The binder covers a surface formed by one helix of its target, a response regulator receiver domain-containing protein from Sphingomonadales, along with neighbouring loops and the start of a second helix. Hydrophobic, polar and acidic side chains share this patch.

Target sequence: MTARILIIDDDVILAGLLQLTLELEGFEVDTAADGDEGLALVRQKPFDLILLDLVMPRMDGIKFLRLLNEGDAKRPPVMIVSSATGTELTEQHRAMGVVDIARKPVEPAMLVERARAALATGAAV

The starting design, a helical minibinder of 81 residues, has no reliably predicted position on the target. Its sequence is: MSHHEERSREERKEIRRFTLEILRKVRDGEIRAIIREIAEIAEPIDDDDDEEAFEIFVEKFMKFRKKIRRMRRRKRKKKKQ

Here is the predicted structure of the unmutated complex.
Amino acid sequence: MTARILIIDDDVILAGLLQLTLELEGFEVDTAADGDEGLALVRQKPFDLILLDLVMPRMDGIKFLRLLNEGDAKRPPVMIVSSATGTELTEQHRAMGVVDIARKPVEPAMLVERARAALATGAAV
Amino acid sequence: MSHHEERSREERKEIRRFTLEILRKVRDGEIRAIIREIAEIAEPIDDDDDEEAFEIFVEKFMKFRKKIRRMRRRKRKKKKQ
């Protein structure tokens, strides 16, 4: 069974690098350039993990998380990829399905390890 | 507004480093050759703050990414048989 990951990030270069990294490890990966595109994909097919960049327009990232929690009976775990330092998972993040916050710059090995850990969290449910 | 249009010199260096690290981890000969081509385009983007060279790298990387994904999809389908 191949896990499917969605990357939501308006940085086309970073999204492409993340996508290639994960695809080389055997994952199926889709990308979305904003929250609206991301929601359309989530409604179209199931995903096992979402990588969400909060550096996009702030309303889109937060709006995406809220809309994901409002309408979808099944929601995948979310890993936030952020350039902000010192930010820890809060109860508000966990309530919205966020299981990890990865700091930029992202290293390929770290990305793969964290994605696998996040996927394992979803599988235990 | 997106942050991608205001990339710092440090962000450009990290993208280049990320690309080179992908190359080092690939063992598949055909895919590795394509990733090496991407890395060779990235090498002119060294410590200099040359935004024009970085934009050329971006354009070529996006084209090569499509090619790599298509080659990889074909290999995976043939192996499943």

All structures and outcomes here are computed predictions, untested by experiment. Each variant is built on and compared with the best design so far, called the template.

## Variant 1: I22H

I22H, in the binder's first helix, is predicted to diminish binding. A hydrophobic side chain gives way to a more polar ring, but neither design settles convincingly on the target, so no contacts explain the drop.

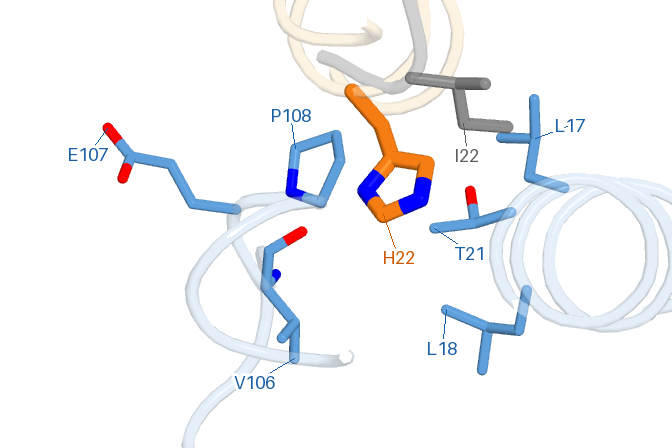
I22H near target Leu17, Thr21 and Pro108, with the old binder laid onto the new pose, the old side chain gray, the new one orange and target residues blue. Throughout, dashed lines are the polar contacts of just the one model drawn; some don't hold up in repeat predictions, and the text doesn't count them.

## Variant 2: V58N + M62R

V58N + M62R also diminishes predicted binding. Two hydrophobic residues on the binder's third helix turn polar, which may remove surface suited to burial, though the placement is still too uncertain to tell. The starting design remains the template.

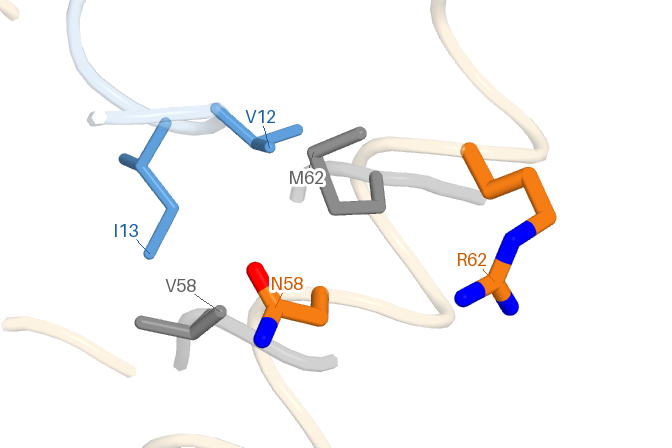
V58N and M62R beside target Val12 and Ile13.

## Variant 3: S2N + F18L

S2N + F18L is predicted to boost binding and becomes the template. The binder now takes a defined position, with Leu18 on its first helix resting against target Leu17 and Pro108. Binder Asn2, in a loop, makes no lasting contact. The hydrophobic fit of the leucine is a tempting explanation, but the two mutations cannot be credited separately.

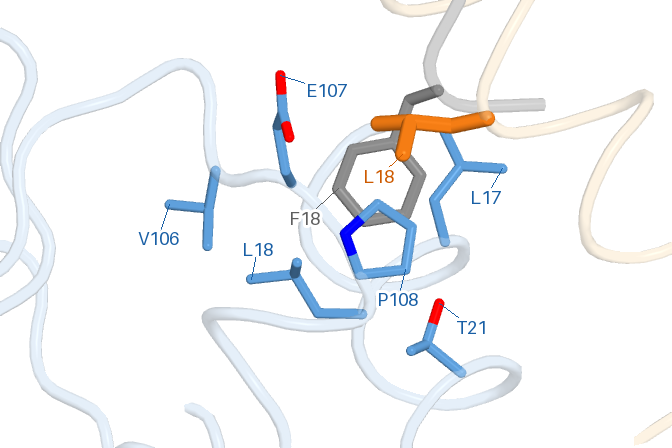
F18L among target Leu17, Leu18, Val106 and Pro108.

## Variant 4: E11K + R65K

E11K + R65K brings a further predicted boost, and both mutations carry forward. On the first helix, binder Glu11 has no steady partner, whereas Lys11 forms a salt bridge with target Asp11. On the third, Lys65 keeps the arginine's contact with target Gly16, reaches Leu20 and hydrogen bonds to Gln19.

Elsewhere, binder Arg17 and Ile22 pick up target Pro105 and Pro108 respectively, while binder Arg69 loses a salt bridge to target Asp30. Better charge pairing and closer packing could both contribute.

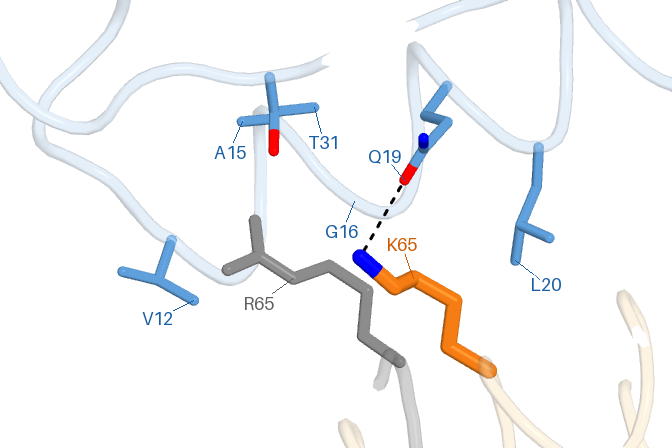
R65K with target Gly16, Gln19 and Leu20.

## Variant 5: E14Y + I22F

E14Y + I22F is predicted to diminish binding sharply. In the template, binder Glu14 lies against target Pro105, and binder Ile22 against target Leu17 and Pro108. With aromatic rings at both first-helix positions, the binder loses its defined placement. Crowding at either site is a possible cause.

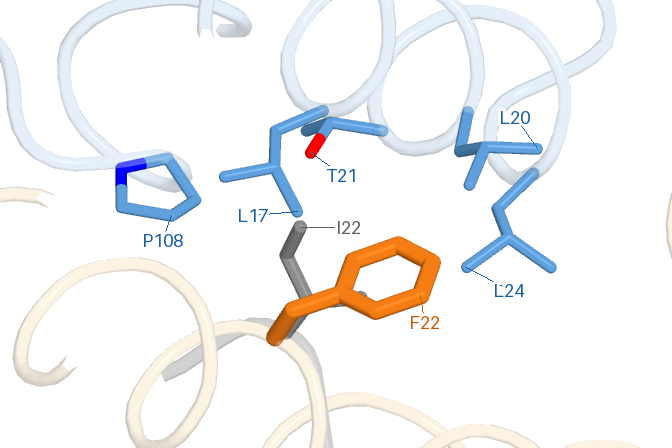
I22F near target Leu17, Leu20, Leu24 and Pro108.

## Variant 6: F57V + V58F

With F57V + V58F, predicted binding is greatly diminished. These third-helix neighbours both touch target Ile13 in the template, and exchanging them leaves no dependable model of the complex. Overall composition is unchanged, which suggests that it matters where the hydrophobic bulk sits.

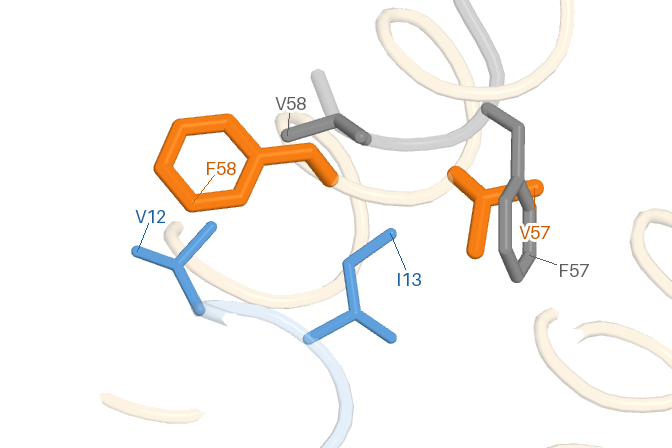
F57V and V58F next to target Val12 and Ile13.

## Variant 7: K65N + R69S

K65N + R69S is expected to diminish binding severely. The template's Lys65 engages target Gly16, Gln19 and Leu20, and its Arg69 forms a salt bridge with target Glu23. The variant cannot be placed reliably, perhaps because short, neutral side chains supply neither the reach nor the charge for those interactions.

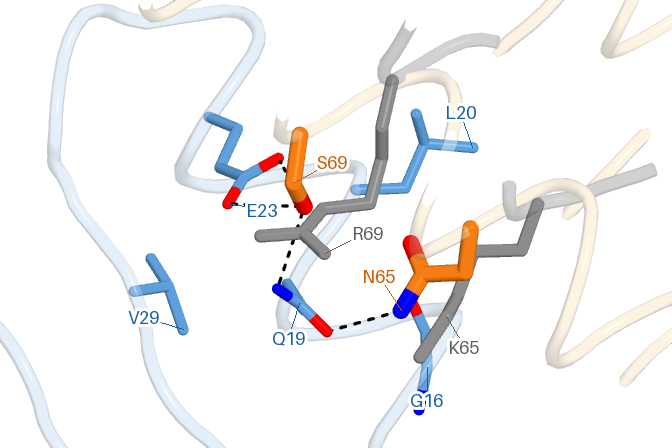
K65N and R69S facing target Gly16, Gln19, Leu20 and Glu23.

## Variant 8: L18F

L18F, which restores the starting residue, is predicted to boost binding and enters the template. Where leucine touches target Leu17 and Pro108, the larger ring also reaches target Leu18, Val106 and Glu107. It probably fills the space between the target's helix and loop more completely.

Binder Ile31, on the second helix, now meets target Leu24, and binder Arg76 pairs with target Glu28, while binder Arg17 and Ile22 let go of target Pro105 and Leu17 respectively. The gain in variant 3 may therefore have come from S2N, or the preference at position 18 may depend on the surrounding sequence.

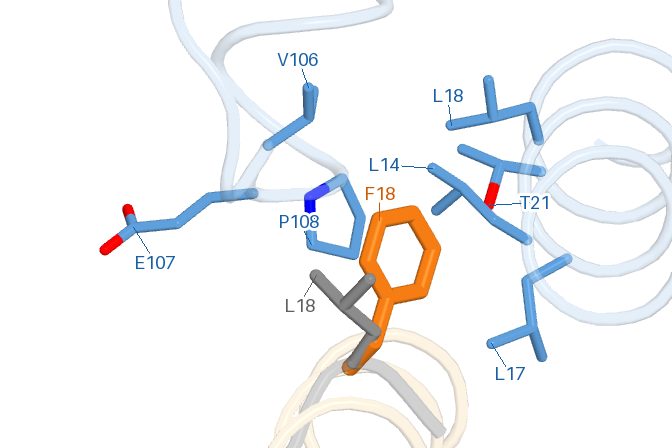
L18F among target Leu17, Leu18, Val106, Glu107 and Pro108.

## Variant 9: F54M + R69Q

F54M + R69Q strongly diminishes predicted binding, and the binder's position becomes uncertain. In the template, Arg69 lies along target Gln19, forms its salt bridge with Glu23 and hydrogen bonds to the backbone of Val29. Neutral glutamine cannot keep the salt bridge. Binder Phe54, also on the third helix, has no steady target contact, but its replacement may share the blame.

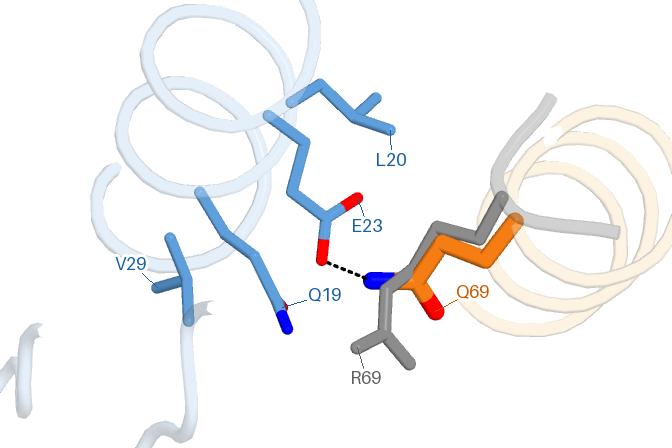
R69Q beside target Gln19, Glu23 and Val29.

## Variant 10: R69A + R72K

R69A + R72K is predicted to diminish binding by a wide margin, leaving no well-defined complex. Alanine lacks the reach and charge of binder Arg69. Lysine keeps the charge of binder Arg72 but may not reproduce the way it leans on target Glu23 and hydrogen bonds to that residue's backbone. Either change could matter.

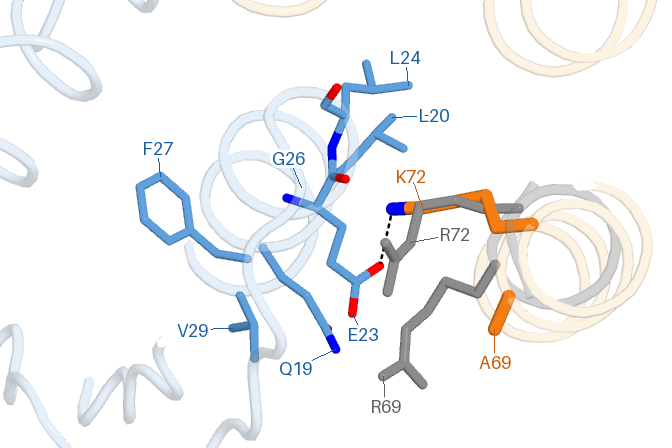
R69A and R72K around target Gln19, Glu23, Leu24 and Val29.

## Variant 11: M62H

M62H alone greatly diminishes modelled binding. Binder Met62 sits against target Val12, which histidine only grazes, and binder Arg69 also loses its contact with target Gln19. A flexible, nonpolar methionine seems to suit the valine better than a shorter, more polar ring.

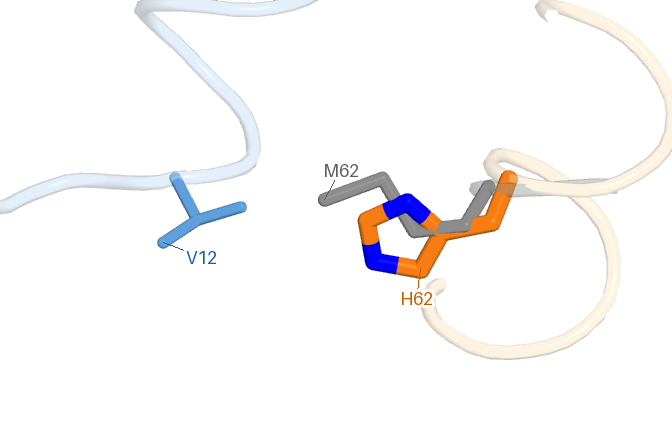
M62H next to target Val12.

## Variant 12: K65L + R69K

For K65L + R69K, the prediction is much diminished binding. Binder Leu65 still covers target Gly16 and Leu20 but cannot hydrogen bond to Gln19. Binder Lys69 bonds to that glutamine instead, and the links to target Glu23 and Val29 disappear despite the retained charge.

The binder also appears to shift. Its Ile22 moves from target Pro108 to Leu20, its Val26 replaces its Ile31 against target Leu24, and its Phe18 loses target Glu107. The original polar contacts may help hold the helices in register.

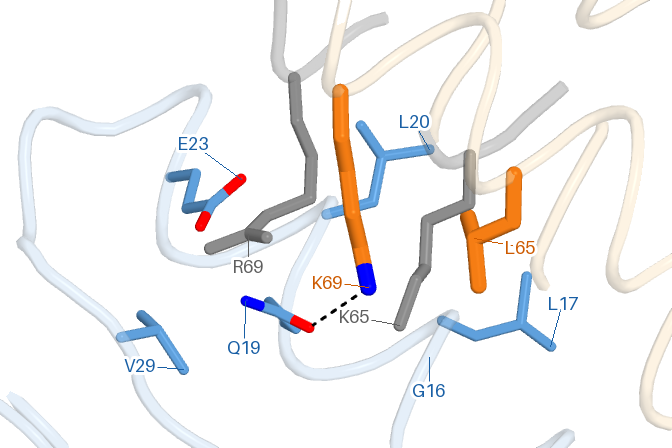
K65L and R69K with target Gly16, Gln19, Leu20 and Glu23.

## Variant 13: F54A

F54A is predicted to diminish binding sharply, although neither side chain has a steady contact with the target. The changes appear elsewhere: binder Glu14 gains target Leu14 and the Val106 backbone, binder Phe18 trades target Glu107 for Thr21, and binder Ile22 and Ile31 lose target Pro108 and Leu24 respectively.

Phe54 may support the arrangement of the binder's own helices. Its sensitivity is also a reason not to pin the result of variant 9 on R69Q alone.

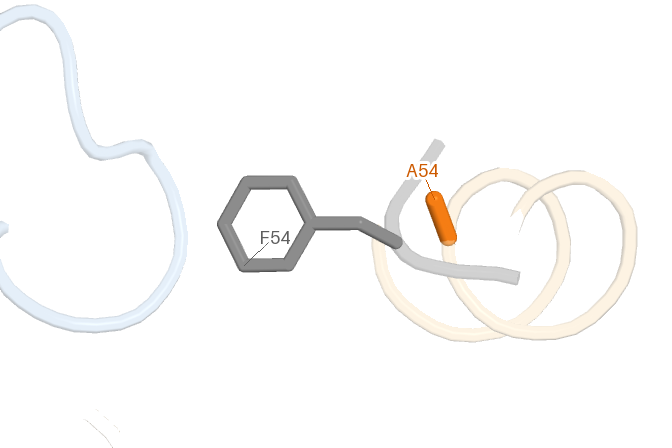
F54A with the old binder laid onto the new pose and no target residue close enough to draw.

## Variant 14: N2Q + R72I

N2Q + R72I boosts predicted binding and becomes the template. Binder position 2 still has no lasting contact. Binder Ile72 gives up the arginine's backbone hydrogen bond but stays against target Glu23 and adds Leu24, a natural hydrophobic partner.

One turn along, binder Arg76 now hydrogen bonds to the backbones of target Glu23 and Phe27 and rests on Gly26. These contacts point toward R72I as the cause, although it is not tested alone.

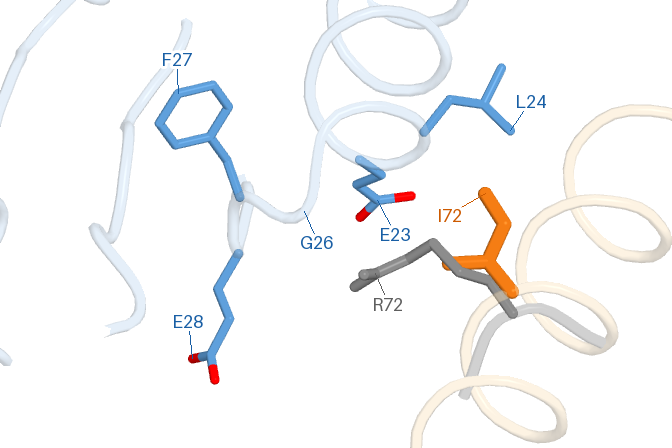
R72I near target Glu23, Leu24, Gly26 and Phe27.

## Variant 15: E14I + E21F

E14I + E21F is predicted to diminish binding. On the first helix, binder Ile14 loses the glutamate's contact with target Pro105 and only brushes Leu14 and Leu17. Binder Phe21 keeps target Pro108 and adds Thr21 and Ala109.

Binder Arg17 gains a salt bridge to target Glu107, binder Ile22 reaches target Leu24, and binder Phe18 exchanges target Glu107 for Thr21. The contacts do not clearly explain the loss, a reminder that touching more of the target need not help.

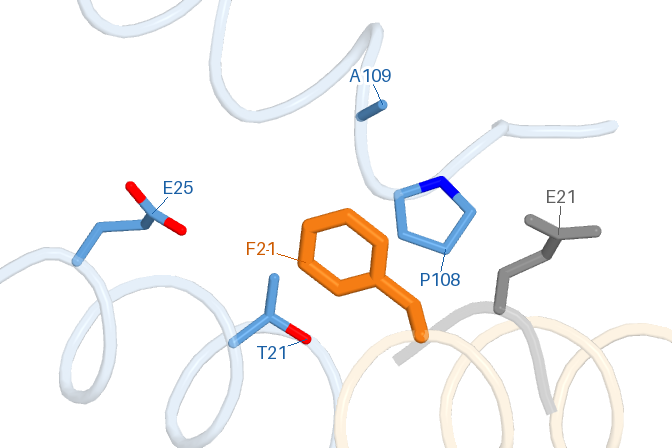
E21F beside target Thr21, Glu25, Pro108 and Ala109.

## Variant 16: R24A

R24A leaves predicted binding essentially unchanged and is not kept. Neither side chain at this first-helix position steadily touches the target. Binder Glu21 comes close to the similarly charged target Glu107, with no evident net cost.

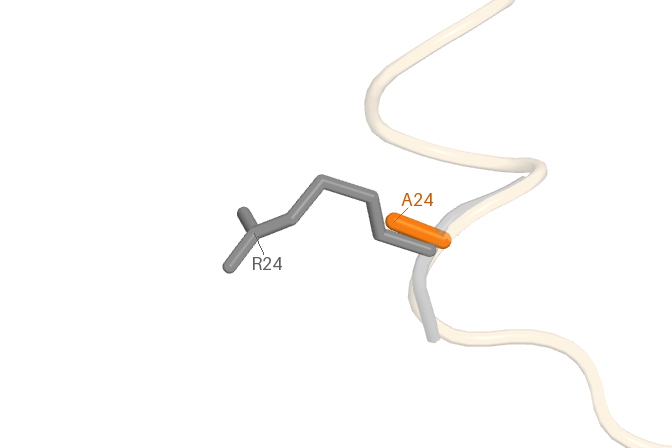
R24A, with no target residue near enough to be shown.

## Variant 17: F18V + K25R

With F18V + K25R, predicted binding holds about level, so the template stays. Binder Val18 keeps only target Leu17 and Pro108 from the ring's partners. Farther along the first helix, where Lys25 just skims target Ala109, Arg25 settles against it and forms a salt bridge with target Glu25.

Binder Ile22 also regains target Leu17, while binder Glu21 again nears target Glu107. The new interactions may offset the lost aromatic packing.

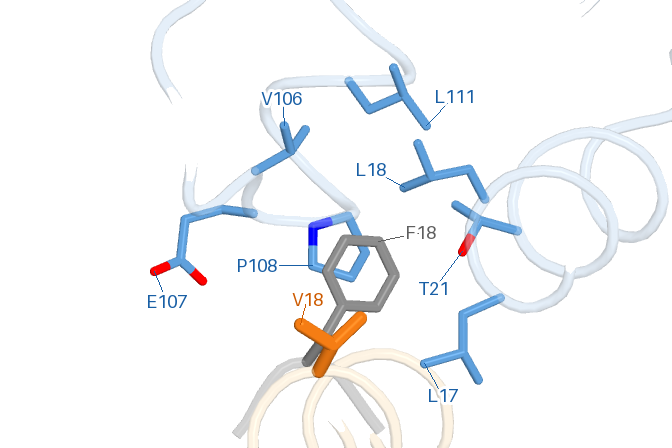
F18V among target Leu17, Leu18, Val106 and Pro108.

## Variant 18: I15L + I68V

I15L + I68V is expected to diminish binding. The partners stay the same: target Ile13 and Leu17 for position 15 on the binder's first helix, and target Leu20 for position 68 on its third. Altered branching or a shorter side chain might loosen the fit, but the contacts alone do not show why.

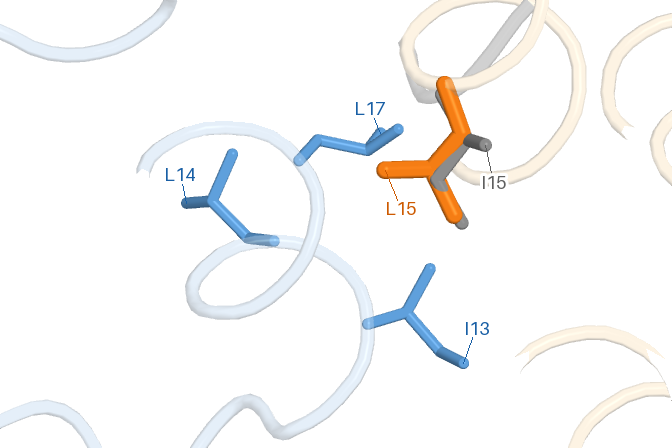
I15L beside target Ile13, Leu14 and Leu17.

## The final design

Variant 14 is the best design overall, with predicted binding far above that of the start. Its net mutations are S2Q + E11K + R65K + R72I, with Phe18 restored along the way.

Final sequence: MQHHEERSREKRKEIRRFTLEILRKVRDGEIRAIIREIAEIAEPIDDDDDEEAFEIFVEKFMKFKKKIRRMIRRKRKKKKQ

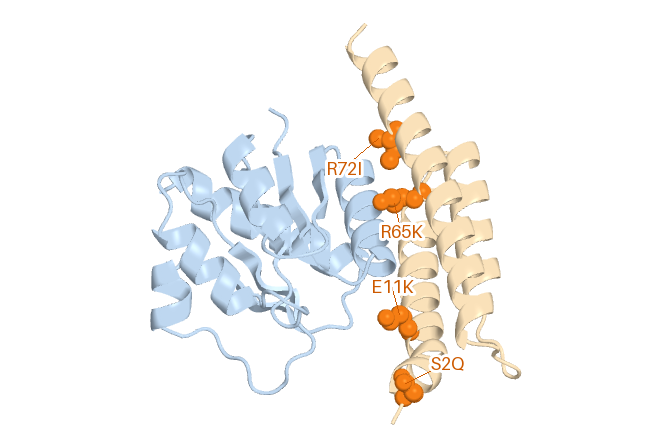
The whole final complex, with the target pale blue, the binder pale orange and side chains that differ from the start as orange spheres.

## What this target wants from a binder

The predictions favor closely fitted hydrophobic side chains along the target's helix. On the binder's first helix, Ile15 covers target Ile13 and Leu17, and Phe18 spans from target Leu17 to Pro108, which binder Glu21 and Ile22 also touch. Phenylalanine beats leucine at position 18 in a direct comparison, though valine is tolerated alongside K25R. On the third helix, Phe57, Val58 and Phe61 gather around target Ile13, Met62 meets target Val12, and Ile68 meets target Leu20. Binder Ile72 and Ile31 share target Leu24.

Around that core, the predictions favor long, positively charged side chains: binder Lys11 for target Asp11, Lys65 for target Gln19, Arg69 for target Glu23, and Arg76 for the nearby target backbone.

They argue against replacing binder Arg69, since every variant that does so fares far worse, although each carries a second mutation. They also disfavor histidine at 62, exchanging residues 57 and 58, and the tested pairs that add aromatic bulk to the first helix while replacing Glu14. Finally, they favor keeping Phe54, which appears to support the interface without being part of it.